Q: The target is a protease propeptide/inhibitor from Saccharomycetales.

Target sequence: MSQPSKSSFIFRCKESTGDEELSKLKQDVVGKGGTITHEYTLFKGFAATLPEDSVTALEEHPHIEAVEKDQEVKIQ

Starting minibinder: SALRRRIERLVARDEKALIEMIDRVIDRRRRERGEALDPSVTYELLDDIGALIREEGVEDNALIFRYLMEDRPELMRYVRERLREAAAQ

Here is the predicted structure of the unmutated complex.
């Protein structure tokens, strides 16, 4: 059985998001099979890898302001 | 606003100084990683730039973020251009 492909995404939360709510969101991401790869300090957000199917539900999460797919800069 | 003007006085007084700061951060990361760069590196660089602005006495991360992303979008364009050039080498 093949695994759905996982992609890296950057999650940015609303400025009003509390530390507790950010932590719960990261736990939810992990619970959906994601892995947190980086935690940002200038804004409330993180990078994570997870199946693209799981991302759609998270885009509507009340604390999320934006989700961006991580794009690679190819070596030419 | 008073906080925006404070940031501009401490950091953006000289556009050349901001560009030199960005260049130093990028060059450091290239030496440490030595490989292709991606969008997550862009936001990591933003964190580094934000840290330098905080050292100048502005301790409001949300204001710093808005300044860099909304008030000075040319800085992020410059960062992305530099990353593209680095990847072509």
């Amino acid at each position: 059985m093949s695994q759905p492909s996982k992609s890296s995404f950057i999650f940015r939360c609303k400025e009003s998001t509390g530390d507790e709510e950010l932590s719960k969101l990261k736990q939810d991401v992990v619970g959906k099979g994601g892995t947190i790869t980086h935690e940002y300090t200038l804004f409330k957000g993180f990078a994570a890898t997870l199946p693209e199917d799981s991302v759609t539900a998270l885009e509507e999460h009340p604390h999320i302001e934006a989700v961006e797919k991580d794009q690679e800069v190819k070596i030419q | 606003s008073a906080l925006r003007r404070r940031i501009e006085r401490l950091v953006a007084r000289d556009e050349k100084a901001l560009i030199e700061m960005i260049d130093r951060v990028i060059d450091r990361r290239r030496r440490e990683r030595g490989e292709a760069l991606d969008p997550s590196v862009t936001y990591e660089l933003l964190d580094d730039i934000g840290a330098l602005i905080r050292e100048e006495g502005v301790e409001d991360n949300a204001l710093i973020f808005r300044y860099l992303m909304e008030d000075r979008p040319e800085l992020m364009r410059y960062v992305r251009e530099r990353l593209r050039e680095a990847a072509a080498q």

A: All structures and effects on binding discussed here are computed, and none has been tested by experiment.

Q: The first trial makes Leu46Arg in the binder. How does it compare with the starting design, our template?

A: It ranks far lower. Leu46, in helix 3, rests against the target's Leu42, a pairing of two nonpolar side chains. The variant has no reliable bound model, so arginine's contacts are unknown. A likely problem is that its charged group needs water or polar partners, which a leucine surface cannot supply.

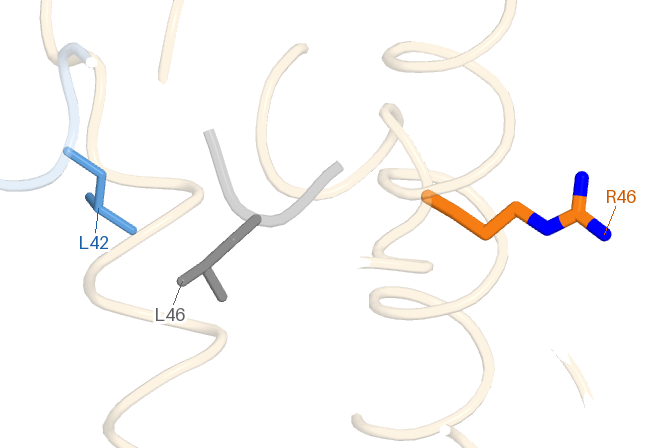
Leu46Arg overlaid on the template's pose near target Leu42, with the old side chain gray, the new one orange and target residues blue. Only one of the repeated predictions is pictured each time, with dashes for its possible hydrogen bonds; the description keeps to bonds found in a majority of the models.

Q: What does Tyr43Val do?

A: Predicted binding is greatly reduced. The binder's Tyr43, also in helix 3, lies against target Ile10, Tyr40, Phe43 and Glu68, and hydrogen bonds to Glu68. Valine is hydrophobic, but it has neither the ring's reach nor a hydroxyl. Those losses may explain why no convincing complex emerges.

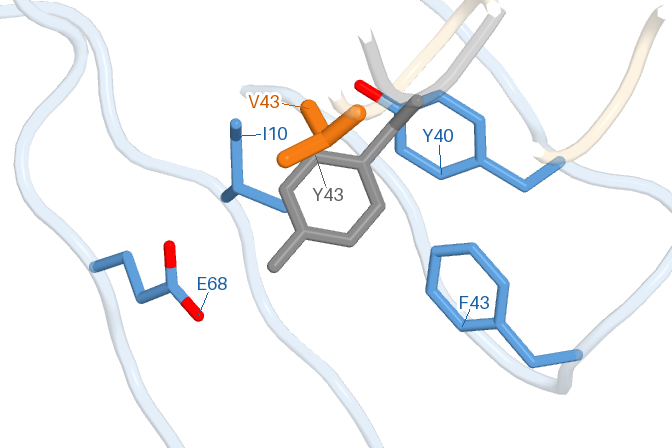
Tyr43Val overlaid on the template's pose, with target Ile10, Tyr40, Phe43 and Glu68.

Q: And Asp38Leu?

A: The calculation favors it. Asp38, at the start of binder helix 3, sits close to the target's Asp70, putting two negative charges together. Leucine is neutral and packs along target Asp70, Gln71 and Glu72. The binder's Ser40 also gains a contact with target Ile10 and a further hydrogen bond to Asp70. Relief of repulsion probably lets this end of the helix settle against the target loop. This variant becomes the template.

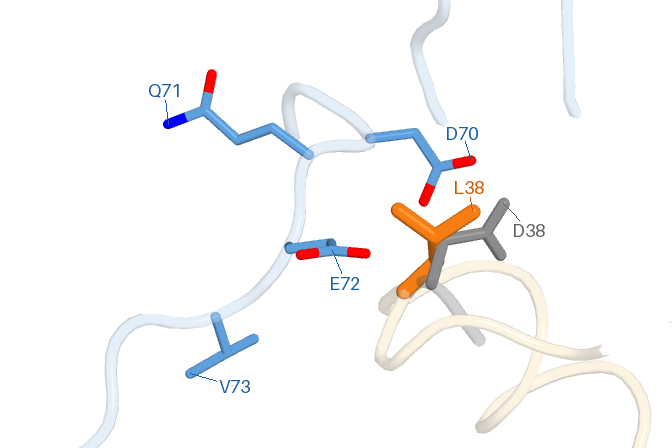
Asp38Leu beside target Asp70, Gln71, Glu72 and Val73.

Q: How does Asn61Tyr fare?

A: It ranks much worse than the template. Asn61, in binder helix 4, hydrogen bonds to the backbone of target Thr41 and touches Leu42. A small amide suits such a close approach to the main chain. Tyrosine carries its polar group much farther out, on a ring that may not fit, and the variant's placement on the target is uncertain.

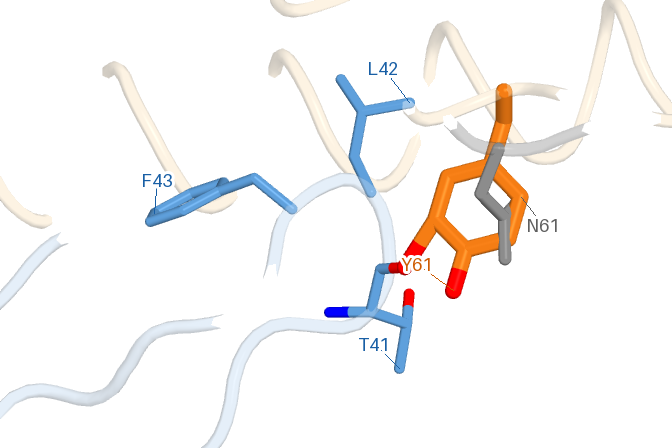
Asn61Tyr with target Thr41, Leu42 and Phe43.

Q: What about Asn61Phe?

A: This is strongly disfavored as well, again without a dependable pose. Phenylalanine cannot replace the amide's hydrogen bond to the target Thr41 backbone. Since the rings fare poorly with or without a hydroxyl, their bulk or the loss of the amide is the likelier cause. A neighboring target leucine does not guarantee room for a large hydrophobe.

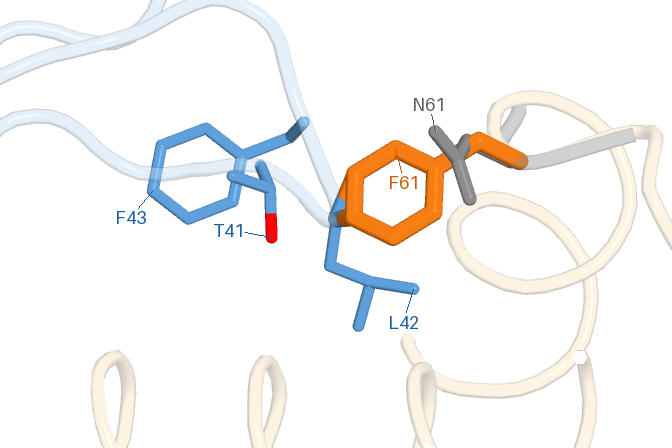
Asn61Phe with target Thr41, Leu42 and Phe43.

Q: What happens with Leu37His?

A: Predicted binding is reduced. Leu37, in the binder loop before helix 3, makes a backbone-to-backbone hydrogen bond with target Val73. Histidine instead leans on target Glu72, and the pairing shifts: binder Ala36 now bonds to the Val73 backbone, and binder Leu38 to that of Gln71. Binder Pro39 gains a contact with target Ile10, but Leu38 stops packing on Gln71 and Glu72, and binder Ser40 loses a backbone hydrogen bond to target Tyr40. The new arrangement apparently gives up more than it gains.

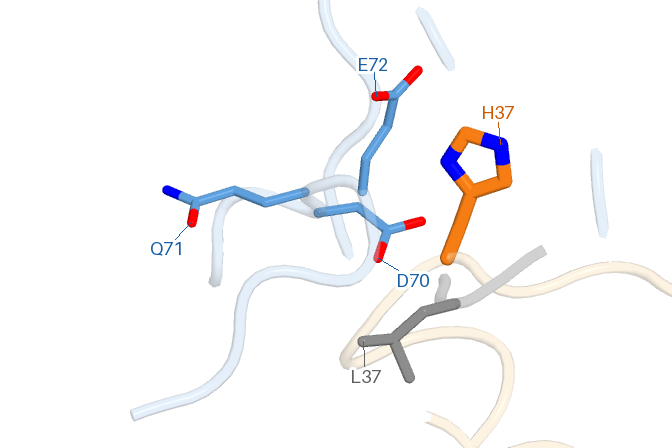
Leu37His, with the old binder overlaid on the new pose, beside target Asp70, Gln71 and Glu72.

Q: How does Tyr43Arg compare?

A: It falls far below the template, and no bound arrangement can be trusted. Arginine could in principle pair with target Glu68, the tyrosine's hydrogen bond partner. But the tyrosine also covers target Ile10, Tyr40 and Phe43, and a flexible, charged chain is probably a poor substitute for a ring on that hydrophobic surface.

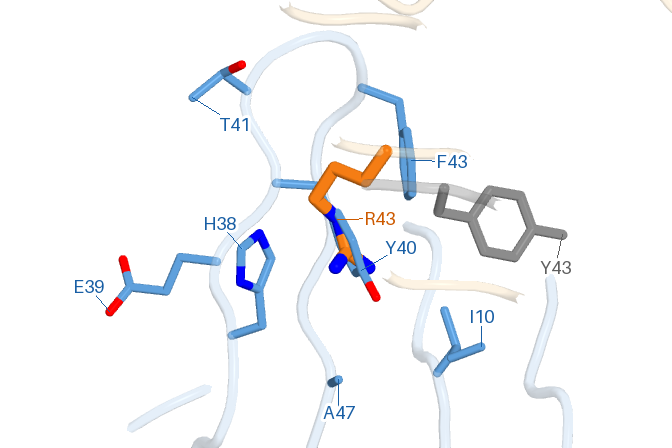
Tyr43Arg overlaid on the template's pose, with target residues including Ile10, Tyr40 and Phe43.

Q: What is the effect of Phe65Leu?

A: The variant ranks lower. Phe65, in binder helix 4, packs against target Arg12, Leu42 and Phe43. Leucine keeps the two hydrophobic partners but no longer reaches Arg12, and binder Ser40 loses its backbone hydrogen bond to target Tyr40. The broad ring seems to fill this site better than a smaller, branched side chain.

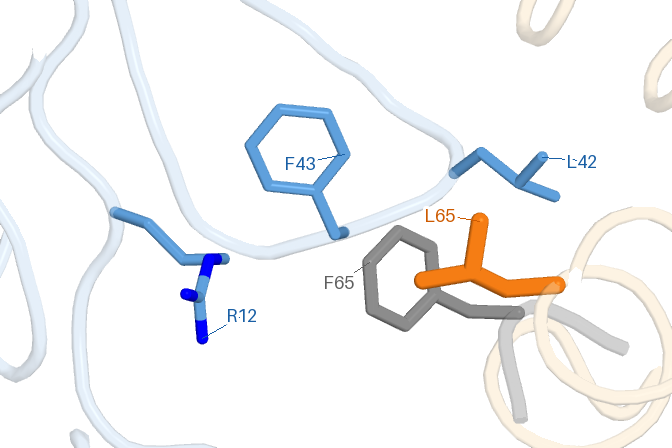
Phe65Leu against target Arg12, Leu42 and Phe43.

Q: What does the combination Leu37Phe/Asp47Glu/Leu68Phe give?

A: It is disfavored by the calculation. Asp47, in binder helix 3, packs on target Tyr40 and Thr41 and hydrogen bonds to the backbone of both Thr41 and Leu42. Glutamate, one carbon longer, keeps only the Tyr40 contact and the Thr41 bond, suggesting that length matters along with charge.

Meanwhile, binder Phe37 merely brushes target Gln71, Glu72 and Val73, without the backbone bond to Val73. In helix 4, Leu68 grazes target Leu42, whereas Phe68 has no lasting partner. The bond from binder Ser40 to target Tyr40 also goes. The blame cannot be assigned to one substitution.

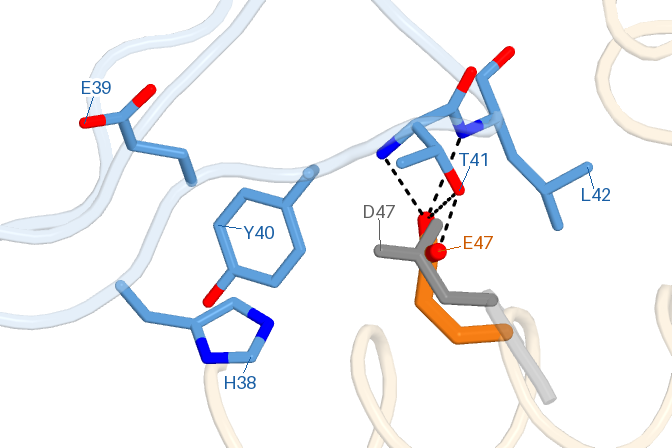
Asp47Glu beside the target segment from His38 to Leu42.

Q: And Leu37Tyr/Leu38Ala/Phe65Met?

A: This set ranks worse than the template. Binder Tyr37 keeps the backbone bond to target Val73 and adds packing on it. However, Ala38 is too short to do more than skim target Asp70, Gln71 and Glu72. Met65, like leucine at that position, keeps target Leu42 and Phe43 but misses Arg12. Thinner packing at two sites plausibly outweighs the gain at one, though the effects are not separated.

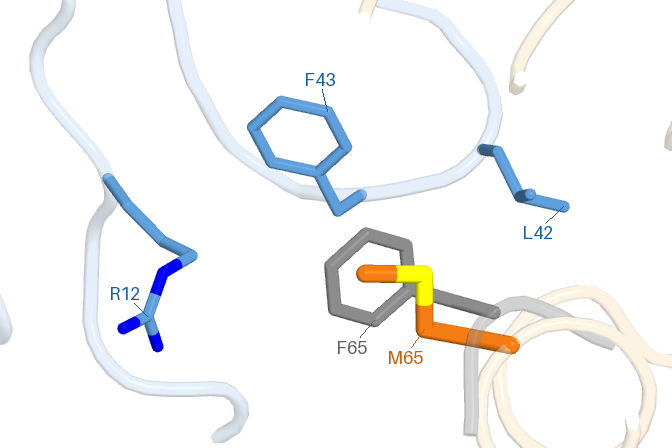
Phe65Met against target Arg12, Leu42 and Phe43.

Q: Where does Tyr43Ala land?

A: Far lower, with no well-defined complex. Alanine suits a helix, but its methyl group cannot span target Ile10, Tyr40 and Phe43 or hydrogen bond to Glu68. This suggests that the tyrosine side chain itself is an anchor.

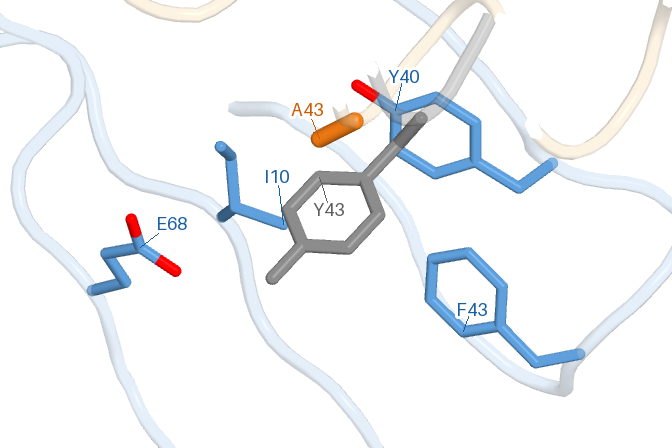
Tyr43Ala overlaid on the template's pose, with target Ile10, Tyr40, Phe43 and Glu68.

Q: And Tyr43Pro?

A: Predicted binding drops sharply, and the pose is again unresolved. Proline removes the same ring and hydroxyl. It also lacks a backbone NH and may distort helix 3, but that extra explanation is not required, since valine, arginine and alanine fare very poorly here too.

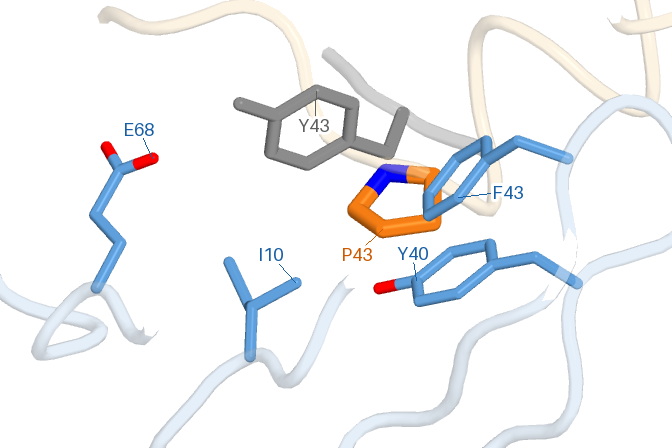
Tyr43Pro overlaid on the template's pose, with target Ile10, Tyr40, Phe43 and Glu68.

Q: What comes of Pro39Leu/Glu44Asp/Glu81Ala?

A: Predicted binding is greatly improved. In binder helix 3, Leu39 keeps proline's packing on target Glu68 and Asp70 and adds a backbone hydrogen bond to Asp70, plausibly through the NH that proline lacks. The shorter Asp44 trades glutamate's contact with target His38 for a hydrogen bond to Tyr40. Position 81, in helix 4, has no persistent target contact before or after.

The surroundings adjust too. Binder Arg33 meets target Thr37, and binder Leu37 packs on Asp70 and Gln71. Binder Leu38 loses target Glu72, while binder Ser40 gives up its contact with Ile10 and its bond to Tyr40, so that bond is evidently dispensable. The new hydrogen bonds are a reasonable explanation, but the credit belongs to the set. All three substitutions enter the template.

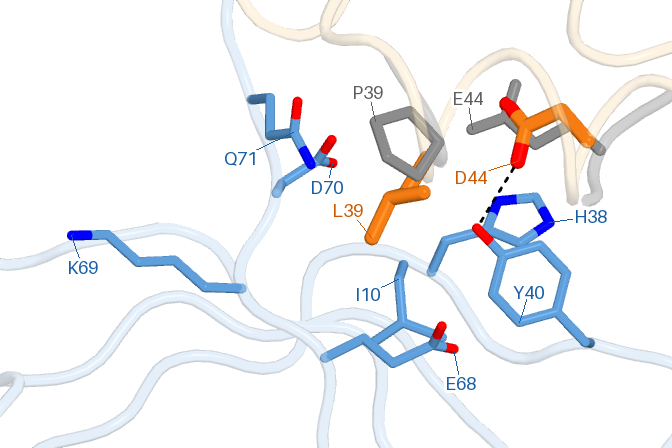
Pro39Leu and Glu44Asp, with target residues including His38, Tyr40, Glu68 and Asp70.

Q: How does Leu39Met/Asp47Met/Gly50Ala perform against that template?

A: It is heavily disfavored, and its contacts cannot be read reliably. All three positions are in binder helix 3. Met39 replaces a leucine lying on target Glu68 and Asp70, and Ala50 adds a methyl where glycine only just reaches target Leu42. Met47 removes the carboxylate that bonds to the target backbone at Thr41 and Leu42. That is the most obvious chemical loss, although this trial does not isolate it.

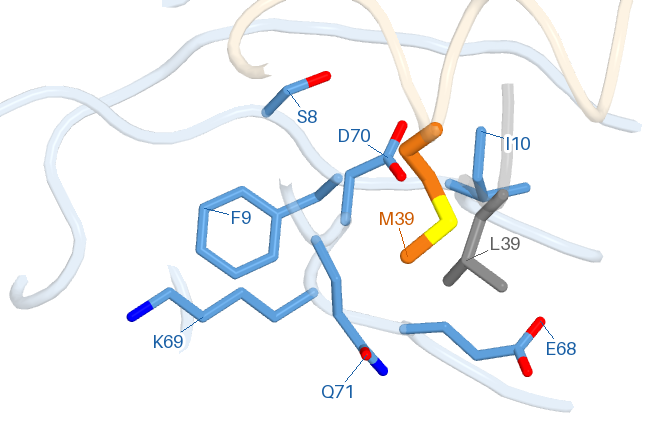
Leu39Met overlaid on the template's pose, with target residues including Ile10, Glu68 and Asp70.

Q: What about Leu37Tyr/Tyr43Ile/Arg80Val?

A: It ranks much lower and yields no credible pose. In the template, binder Leu37 packs on target Asp70, Gln71 and Glu72, and Arg80 in helix 4 rests on target Val73. Isoleucine at binder position 43 offers no ring for target Ile10, Tyr40 and Phe43, and no hydroxyl for Glu68. The single substitutions there suggest this could be enough, but the other two may contribute.

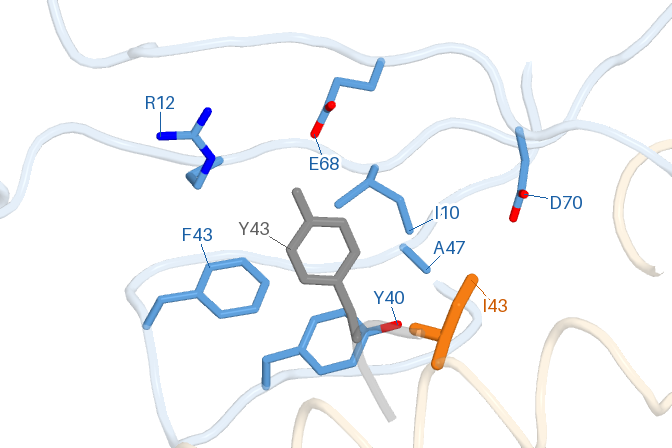
Tyr43Ile overlaid on the template's pose, with target residues including Ile10, Tyr40, Phe43 and Glu68.

Q: And Asp47Ser/Arg54Lys/Asn61Met?

A: Predicted binding is much weaker, with the binder's position left in doubt. All three original residues face the target loop around Thr41 and Leu42. Serine is shorter than Asp47 and unlikely to reproduce both backbone hydrogen bonds. Methionine replaces the compact, polar Asn61 next to Leu42, while Lys54, in helix 3, keeps the charge of an arginine that hardly meets the loop. Positions 47 and 61 are the likelier sources, without either being singled out.

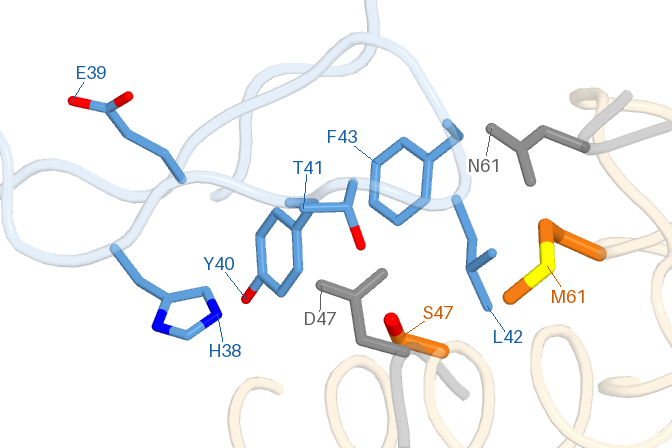
Asp47Ser and Asn61Met beside the target segment from His38 to Phe43.

Q: What does Ala17Glu do?

A: Predicted binding is essentially unchanged. Position 17 is in binder helix 2, and neither residue there makes a sustained contact with the target. The added charge seems to be tolerated away from the interface, and the template keeps alanine.

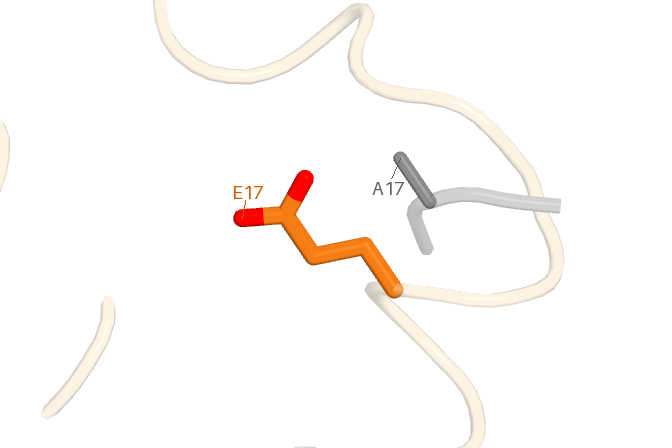
Ala17Glu, with no target residue close enough to be drawn.

Q: How does Leu38Phe rank?

A: About level with the template. Both residues make a backbone hydrogen bond to target Asp70, pair with the backbone of Gln71 and pack on Val73. Phenylalanine drops the packing on Gln71, while binder Asn61 regains its bond to the target Thr41 backbone. Much of this position's grip now comes from the main chain, which may be why either large hydrophobe serves. Leucine stays.

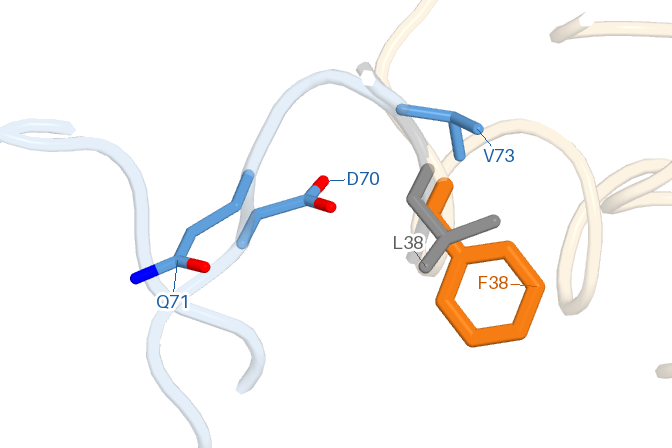
Leu38Phe beside target Asp70, Gln71 and Val73.

Q: And Tyr67Val?

A: It ranks higher. Neither tyrosine nor valine at this helix 4 position is in steady contact with the target, so the effect appears indirect. Binder Tyr43 gains packing and a hydrogen bond with target Arg12, binder Asp47 gains a hydrogen bond to Thr41, and binder Phe65 loses its contact with Arg12. The smaller residue may let the helices seat differently, but the contacts do not show how. Val67 joins the template.

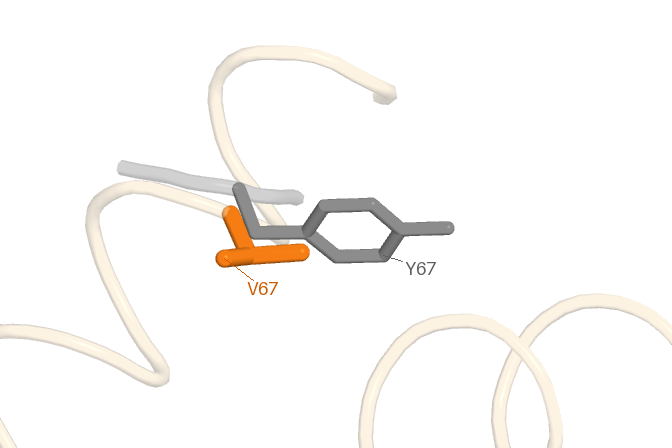
Tyr67Val, with no target residue close enough to be drawn.

Q: Which design is best overall?

A: The one carrying Asp38Leu/Pro39Leu/Glu44Asp/Tyr67Val/Glu81Ala. It ranks far above the starting design, and its interface is predicted with confidence.

Final sequence: SALRRRIERLVARDEKALIEMIDRVIDRRRRERGEALLLSVTYDLLDDIGALIREEGVEDNALIFRVLMEDRPELMRYVRARLREAAAQ

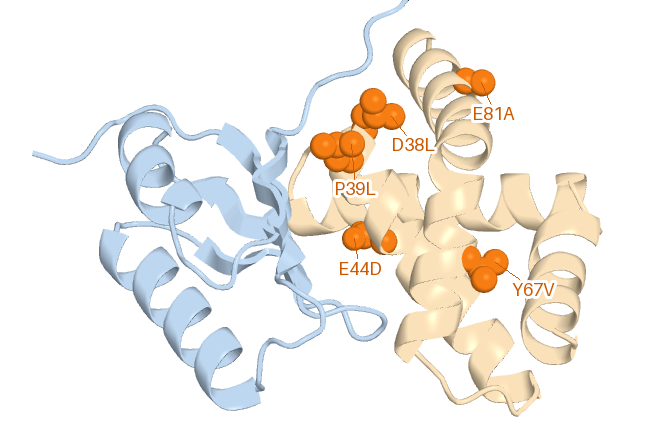
The final complex, with the target pale blue, the binder pale orange and side chains that differ from the start as orange spheres.

Q: What does this target want from a binder?

A: The predictions favor a hydrophobic center bordered by short polar side chains. Binder Tyr43 covers target Ile10, Tyr40 and Phe43 and hydrogen bonds to Arg12 and Glu68. The target's Leu42 is best met by nonpolar binder residues: Leu46, Ile64 and Phe65, whose ring does better than leucine. At the border, binder Asp47 and Asn61 reach the target backbone around Thr41 and Leu42, and Asp44 bonds to Tyr40.

Along the target stretch from Asp70 to Val73, the calculations prefer leucine at binder position 37, leucine or phenylalanine at 38, and backbone groups available for hydrogen bonding, as with Leu39 and Ser40. The final model also has salt bridges from binder Arg66 to target Glu15 and from binder Arg72 to target Glu68, though no trial probes them.

The predictions argue against a negative charge at binder position 38, histidine at 37, arginine at 46, aromatic rings at 61 and every tested replacement of Tyr43. Changing Asp47 also looks risky, although that evidence comes only from combined substitutions.